# A nanobody against a Nif11 domain-containing protein

The target is a Nif11 domain-containing protein from Synechococcales, possibly a single domain of it: MSSNAAALYAQISSNPEQTQALFRQALQDPSGAMESICGLGKQLGLPVTPEDVRTHLASLDDDDSNRWLVKARGGL

The starting nanobody (VHH): QVQLQESGGGLVQAGGSLRLSCTTSGFTHIVIADSWFRQAPGEEREFVGAIASFDGSTDYADSVKGRFTISRDNAKNTFYLQMNSLKTEDTAVYYCARLYIDDDSRLALVWGQGTQVTVSS

Modelled complex:
Amino acid sequence: MSSNAAALYAQISSNPEQTQALFRQALQDPSGAMESICGLGKQLGLPVTPEDVRTHLASLDDDDSNRWLVKARGGL
Amino acid sequence: QVQLQESGGGLVQAGGSLRLSCTTSGFTHIVIADSWFRQAPGEEREFVGAIASFDGSTDYADSVKGRFTISRDNAKNTFYLQMNSLKTEDTAVYYCARLYIDDDSRLALVWGQGTQVTVSS
């Protein structure tokens, strides 16, 4: 599996302007946003496919996002 | 096929409040964000706000920041837009939309049918 997807996620997440821009793009042009993500990966030497992206996001949903979401709601 | 249904629209006086609901059904994909958009007559659809699935963070258009709040109730498969301090400029059809990744690893957006909000002076 692609550690490139994890590294790319970290790079995007560390840049708030880029994160917000990609997020807002995805809400208006989802296929364009995926192309932008994969293009950025290539540019940064972290090539990813859409499936690599999906797999990484699935790993966040199964482990950390479930625990995080429960804690956030329960702690309010 | 995923379905979203908006409710709660209507006529309200300026300065008033209204809560919109978006009920989701039949959904099994990885959800990235739940969001609200609006479209005023003769204008392009514009982003209002969104709540990210993974960390619950919210993002709002500058025109509504501080007045509108997005929230979720997972037990009811519903997310909300609480609109306070409404202005005539907020008059629009409001749409909910869900961003997800489908089984073919495509980012995709599904839309509700829209609910009218009219703010009178």

Nothing here has been measured at the bench: structures and binding effects alike are computed. Residues are numbered sequentially along each chain, not by an antibody scheme.

The site is largely helical. Target Phe23, Ala26, Leu27 and Pro30 form a hydrophobic patch that meets binder side chains including Phe47, Ala50, Leu99 and Leu109. Beside it, target Arg24 forms a salt bridge with binder Asp59. The binder's CDR3 loop also reaches target Met34, Pro50, Glu51 and Arg54, while CDR1 and CDR2 touch target Leu57, Ala58 and Leu60. Each mutant is built on and compared with the working design, the best so far, which at first is the starting nanobody.

## The hydrophobic patch and its polar borders

Gly56Phe/Leu99Phe is predicted to bind far more weakly. In the working design, CDR2 Gly56 only grazes target Trp68, while CDR3 Leu99 sits against target Ala26, Leu27 and Pro30. The mutant cannot be placed on the target with confidence. A rigid ring may not fit where leucine does, though the new bulk at 56 could also be responsible. Neither mutation is kept.

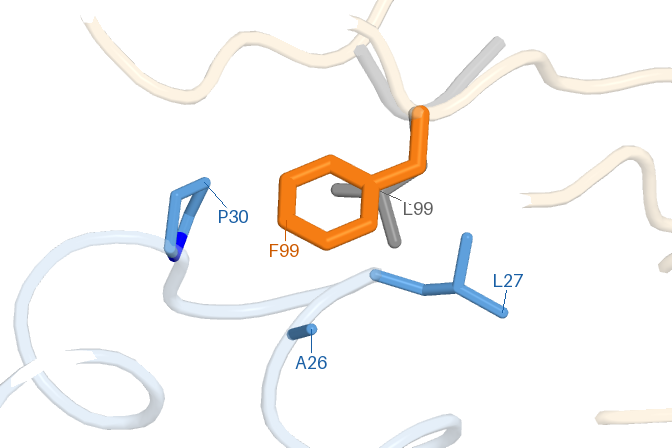
Leu99Phe, with the old side chain in gray, the new one in orange, and target Ala26, Leu27 and Pro30 in blue. Only one of the repeated predictions is pictured each time, with dashes for its possible hydrogen bonds; only those that persist from model to model count as bonds in the text.

With Asp55Tyr/Asp59Gln, both in CDR2, the modelled interaction gets weaker. Binder Asp55 has no steady partner, and tyrosine there only brushes target Trp68. Binder Asp59 hydrogen-bonds to target Gln20 and pairs with Arg24. Glutamine instead lies against target Gln20 and Phe23 and hydrogen-bonds to Arg24, but has no charge to offer it. The lost salt bridge is a plausible cost, although the backbone hydrogen bond between binder Asp102 and target Arg54 also disappears. Both aspartates stay.

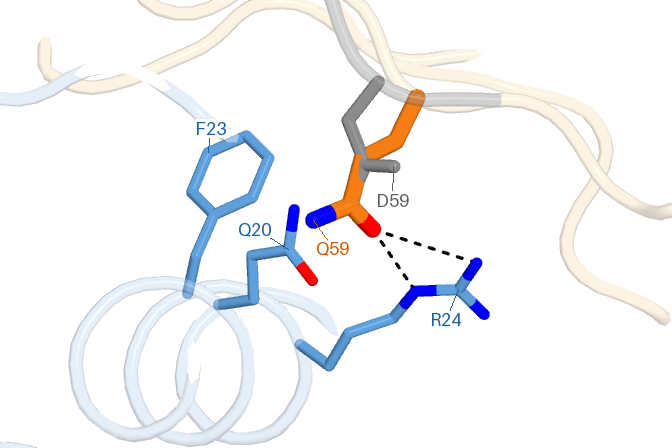
Asp59Gln beside target Gln20, Phe23 and Arg24.

Asp102Met, in CDR3, leaves predicted binding about the same. The backbone hydrogen bond to target Arg54 gives way to a glancing contact. Elsewhere, binder Phe54 trades target Leu57 for Tyr9, and binder Leu99 and Ser105 lose touch with target Leu27 and Glu51, respectively. That hydrogen bond appears dispensable, but methionine brings no advantage and is not adopted.

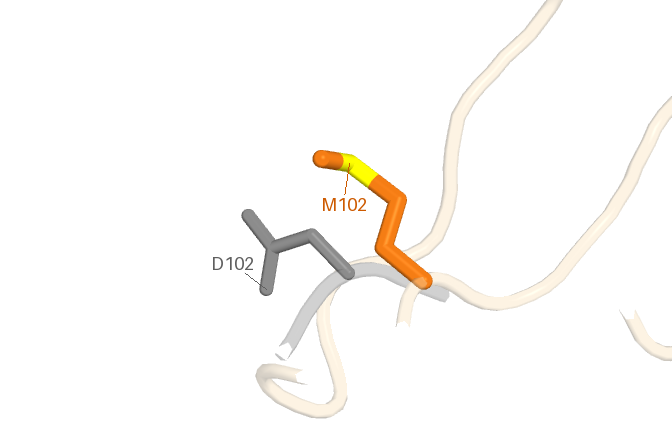
Asp102Met, with no target residue near enough to be drawn.

## CDR1 and CDR2, from target Phe23 to Asp61

Ala52Asn/Phe54Arg is predicted to bind more tightly. In CDR2, Ala52 makes no steady contact, whereas the longer asparagine reaches target Phe23. Binder Phe54 rests on target Leu57 and Leu60; arginine keeps the Leu60 contact and adds salt bridges to target Asp61 and Asp64. Its hydrocarbon stem and charged tip suit a place where nonpolar and acidic residues adjoin, but either mutation could supply the gain. Both enter the working design.

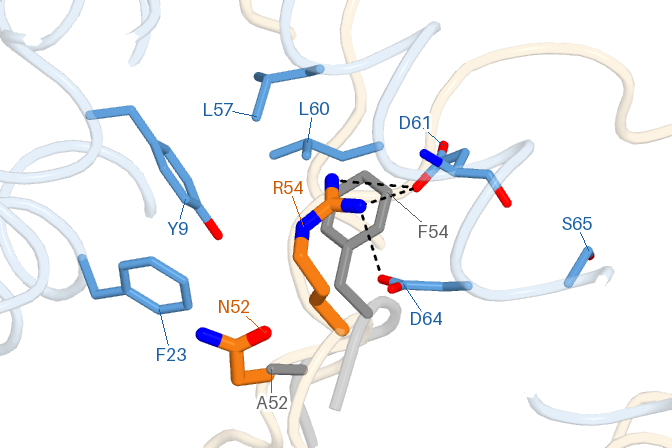
Phe54Arg and Ala52Asn among target residues including Phe23, Leu57, Leu60, Asp61 and Asp64.

Ala33Gly/Ser57Leu is computed to be favorable. Removing the methyl group at CDR1 position 33 reduces its contact with target Phe23 to a light touch. In CDR2, leucine just reaches target Gln20, where serine has no steady partner. Meanwhile binder Leu99 gains target Phe23, and binder Arg54 comes off target Leu60. The binder may settle differently around Phe23, but these contacts do not clearly explain the improvement. Both mutations are carried forward.

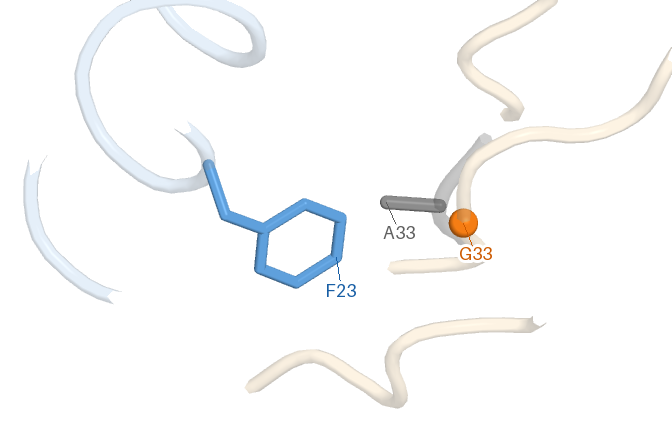
Ala33Gly next to target Phe23.

Ser53Val/Arg54Leu makes little difference to the modelled interaction. Binder Ser53 has no steady contact, and valine only skims target Asn66. At binder position 54, leucine gives up the salt bridge to target Asp61 and leans on target Leu57, and the binder shifts on the site. Nonpolar contact may be able to stand in for the charge pair here. The working design is unchanged.

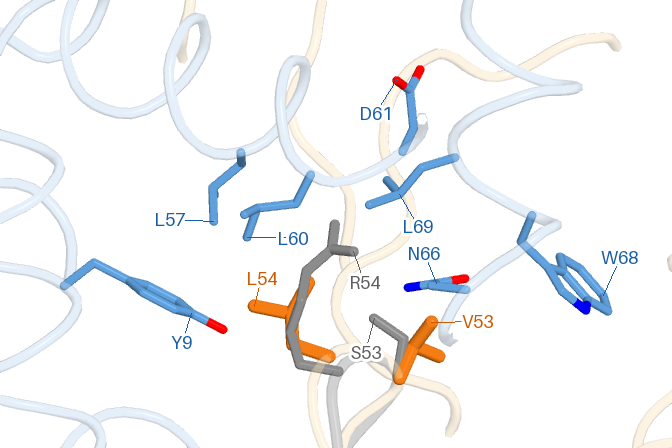
Arg54Leu and Ser53Val with target residues including Leu57, Leu60, Asp61 and Asn66.

Ile30Arg is far less likely to bind, by the model. In the working design, this CDR1 isoleucine nestles against target Arg54, Leu57 and Ala58; with arginine, no reliable bound arrangement emerges. A long, positive side chain probably fits poorly against these nonpolar surfaces and may be repelled by target Arg54. Ile30 stays.

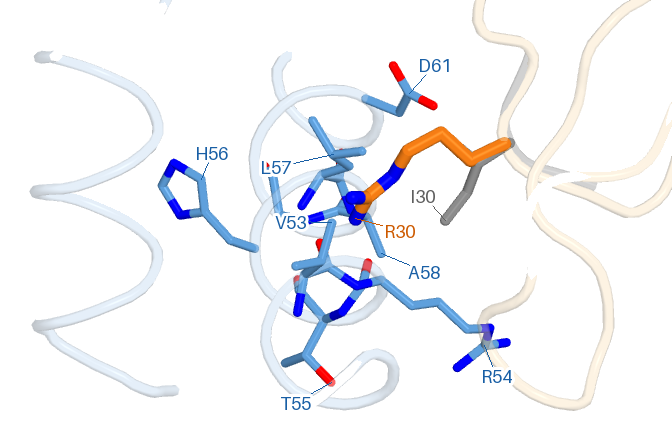
Ile30Arg overlaid on the working design's bound position, with target residues including Arg54, Leu57, Ala58 and Asp61.

## CDR3 around target Pro30

Leu99Lys is computed to be strongly unfavorable. Binder Leu99 now touches target Phe23, Ala26, Leu27 and Pro30, and the lysine mutant has no convincing placement on the target. None of those side chains can neutralize a positive charge, so the likely penalty is taking lysine out of water without giving it a partner. Leucine is retained.

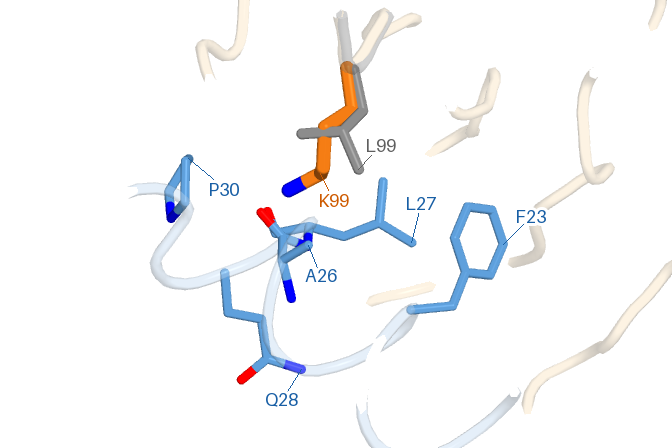
Leu99Lys overlaid on the working design's bound position, with target Phe23, Ala26, Leu27, Gln28 and Pro30.

With Leu107Phe, the modelled interaction gets stronger. Binder Leu107 contacts target Pro30, Ala33 and Met34, and phenylalanine keeps these while extending to Ala26 and Ile37. The binder shifts, so that its Thr58 gains a backbone hydrogen bond to target Gln20 and its Leu109 leaves target Pro30. This single mutation accounts for the gain, probably because the broader ring covers hydrophobic surface that leucine cannot reach. Phe107 joins the working design.

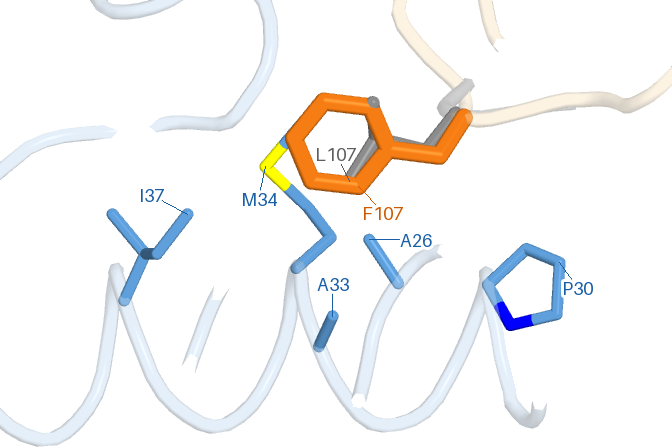
Leu107Phe against target Ala26, Pro30, Ala33, Met34 and Ile37.

## The loops flanking the patch

Leu57Ser/Ser105Trp is predicted to bind much more weakly. Restoring serine at binder position 57 removes a faint contact with target Gln20. In CDR3, tryptophan meets the same target residues as Ser105, namely Pro50, Glu51 and Arg54. The binder moves: its Phe47 loses target Leu27, and the hydrogen bond to target Gln20 passes from its Thr58 to its Asp59. The large ring may lever the binder out of place, though the reversion at 57 could contribute. Both mutations are dropped.

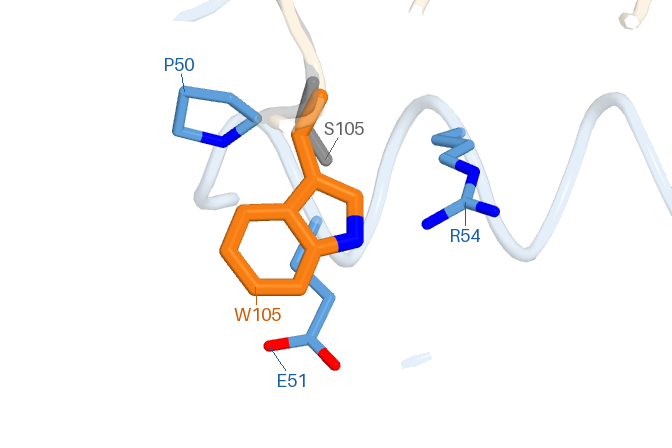
Ser105Trp beside target Pro50, Glu51 and Arg54.

His29Gly/Asp104Pro makes binding far less likely, by the model. Neither position, in CDR1 and CDR3 respectively, has a steady target contact before or after. Binder Ala50 gains target Leu27 and binder Ser105 loses target Glu51, which hardly explains so large an effect. Glycine loosens a backbone and proline restricts it, so altered loop shape is one possibility. The pair is not kept.

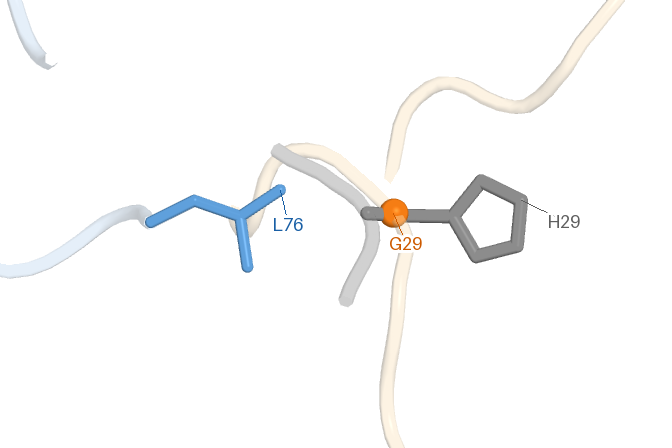
His29Gly with target Leu76.

For Ile30Leu/Ile32Val, in CDR1, predicted binding is essentially unchanged. Leucine preserves the contacts of binder Ile30 with target Leu57 and Ala58 and adds Asp61. Valine, like Ile32 before it, lies against target Phe23. Both replacements remain branched and nonpolar, which probably explains why they are tolerated when arginine at 30 is not. The working design keeps its isoleucines.

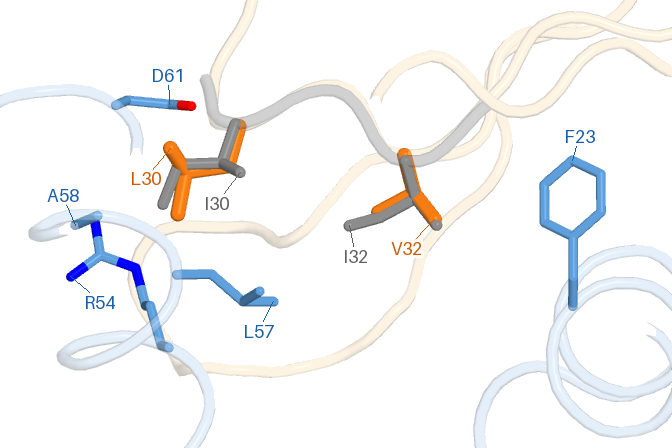
Ile30Leu and Ile32Val with target Phe23, Arg54, Leu57, Ala58 and Asp61.

Asn52Thr/Thr58Leu, in CDR2, is computed to be roughly neutral. Threonine at 52 meets target Phe23 as asparagine does. Leucine at 58 retains the hydrogen bond to target Gln20, as is reasonable for a bond made through the backbone. The binder repositions, its Arg54 pairing with target Asp64 and its Leu57 reaching target Pro16 and Thr19, while its Leu99 loses target Leu27. The exchange brings no net benefit and is not carried forward.

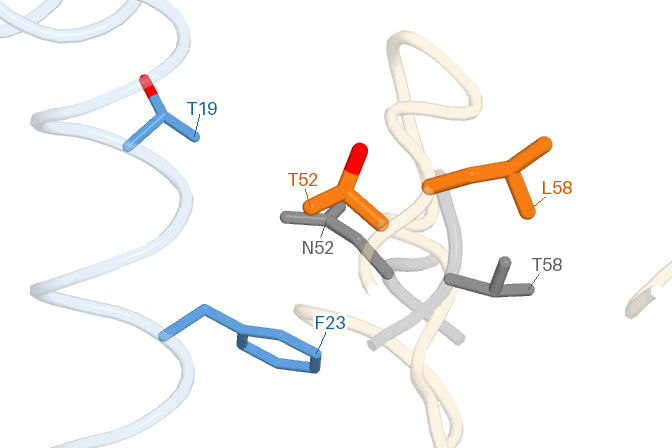
Asn52Thr and Thr58Leu near target Thr19 and Phe23.

The modelled interaction gets much weaker with Asn52Met/Ile101Trp. Methionine at 52 keeps target Phe23 and adds Thr19. CDR3 Ile101 touches only target Arg54, whereas tryptophan also spreads over Met34, Val53 and Leu57. As the binder shifts, its Leu57 settles on target Pro16, Thr19 and Gln20, and its Leu99 loses target Leu27. That loss also occurs in neutral mutants, so it is unlikely to be the whole cause. One or both larger side chains may strain the fit despite touching more of the target. Neither is adopted.

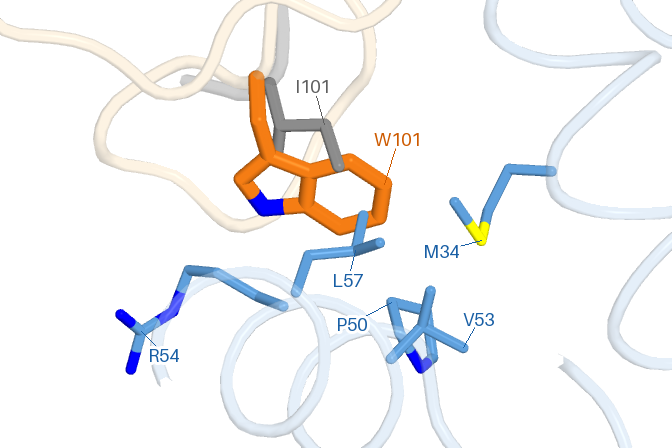
Ile101Trp among target Met34, Pro50, Val53, Arg54 and Leu57.

## Binder position 105 and the charges of CDR2

Arg54Phe/Ser105Ala is predicted to bind about as tightly as the working design. Phenylalanine at binder position 54 keeps target Leu60 and exchanges the Asp61 salt bridge for contact with target Leu57. Alanine at 105 still touches target Pro50 and Arg54, but not Glu51. Unless the effects cancel, neither the arginine's charge nor the serine's hydroxyl is essential, which cautions against crediting arginine alone for the Ala52Asn/Phe54Arg gain. The working design stands.

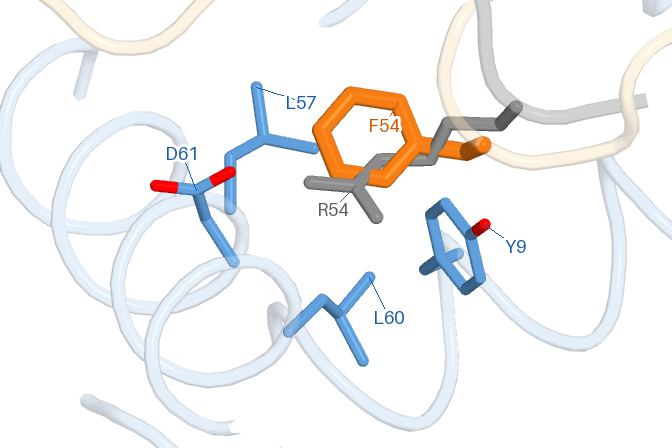
Arg54Phe with target Tyr9, Leu57, Leu60 and Asp61.

Ser105Arg on its own is computed to be highly unfavorable. Serine fits against target Pro50, Glu51 and Arg54. Arginine loses Pro50 and forms a salt bridge with Glu51, but brings its charge close to that of target Arg54. The binder is displaced: its Phe47 leaves target Leu27, and its Leu99 trades target Phe23 for Pro30. Repulsion may contribute, while excess size would also account for the tryptophan mutant. Ser105 stays.

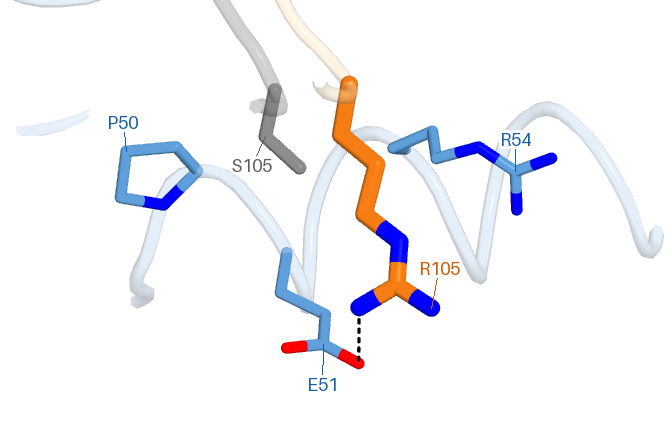
Ser105Arg facing target Pro50, Glu51 and Arg54.

Asp59Tyr/Ser105Tyr is less likely to bind, by the model. Tyrosine at 59 rests on target Gln20 and Phe23 but forfeits the Arg24 salt bridge. Tyrosine at 105 keeps serine's neighbors and adds a hydrogen bond to target Glu51. Elsewhere, binder Ile30 loses target Leu57, and binder Thr58 and Tyr60 lose their backbone hydrogen bonds to target Gln20 and Arg24. Lost charge at 59 and added bulk at 105 both echo earlier setbacks, and their effects cannot be separated here. Neither mutation is kept.

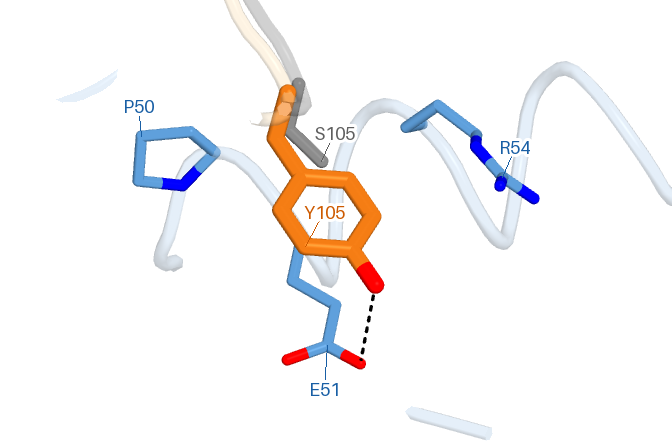
Ser105Tyr alongside target Pro50, Glu51 and Arg54.

## The whole interface

The best design carries Ala33Gly/Ala52Asn/Phe54Arg/Ser57Leu/Leu107Phe. It is predicted to bind far more tightly than the starting nanobody, and its interface is modelled with confidence.

Its sequence: QVQLQESGGGLVQAGGSLRLSCTTSGFTHIVIGDSWFRQAPGEEREFVGAINSRDGLTDYADSVKGRFTISRDNAKNTFYLQMNSLKTEDTAVYYCARLYIDDDSRFALVWGQGTQVTVSS

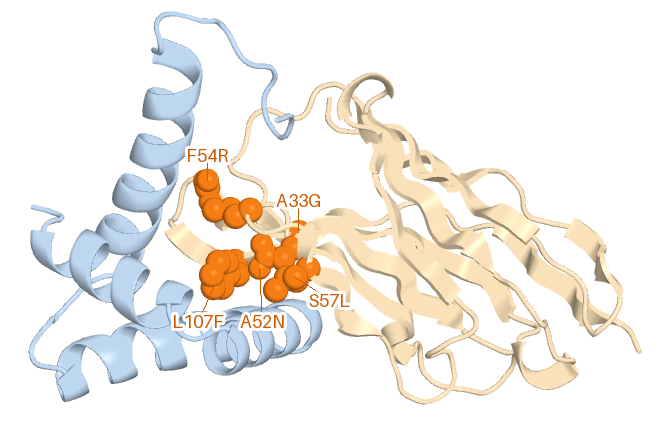
The final complex, with the target in pale blue, the binder in pale orange and side chains that differ from the start as orange spheres.

The predictions favor a binder that covers the target's hydrophobic patch with well-fitted nonpolar side chains. The clearest cases are leucine at 99, on target Phe23, Ala26 and Leu27, and phenylalanine at 107, reaching across target Pro30 to Met34 and Ile37. Binder position 30 suits isoleucine or leucine against target Leu57 and Ala58. Binder Phe47, Ala50 and Leu109 also line the patch, and Asn74 meets target Gly74 and Gly75, though no mutant tests them.

Mostly on the evidence of paired mutations, the predictions also favor aspartate at binder position 59 opposite target Arg24, a compact asparagine or threonine at 52, and a small serine or alanine at 105. Binder position 54 appears permissive, accepting arginine toward target Asp61 or a hydrophobic residue toward target Leu57. Binder Gly33 and Leu57 are supported only as a pair.

The model disfavors positive side chains at binder positions 30 and 99, and large ones at 105. It also gives reason to be wary of the bulky pairs tried at 56 and 99 or at 52 and 101, and of glycine at 29 combined with proline at 104, even though those last positions make no steady contact with the target.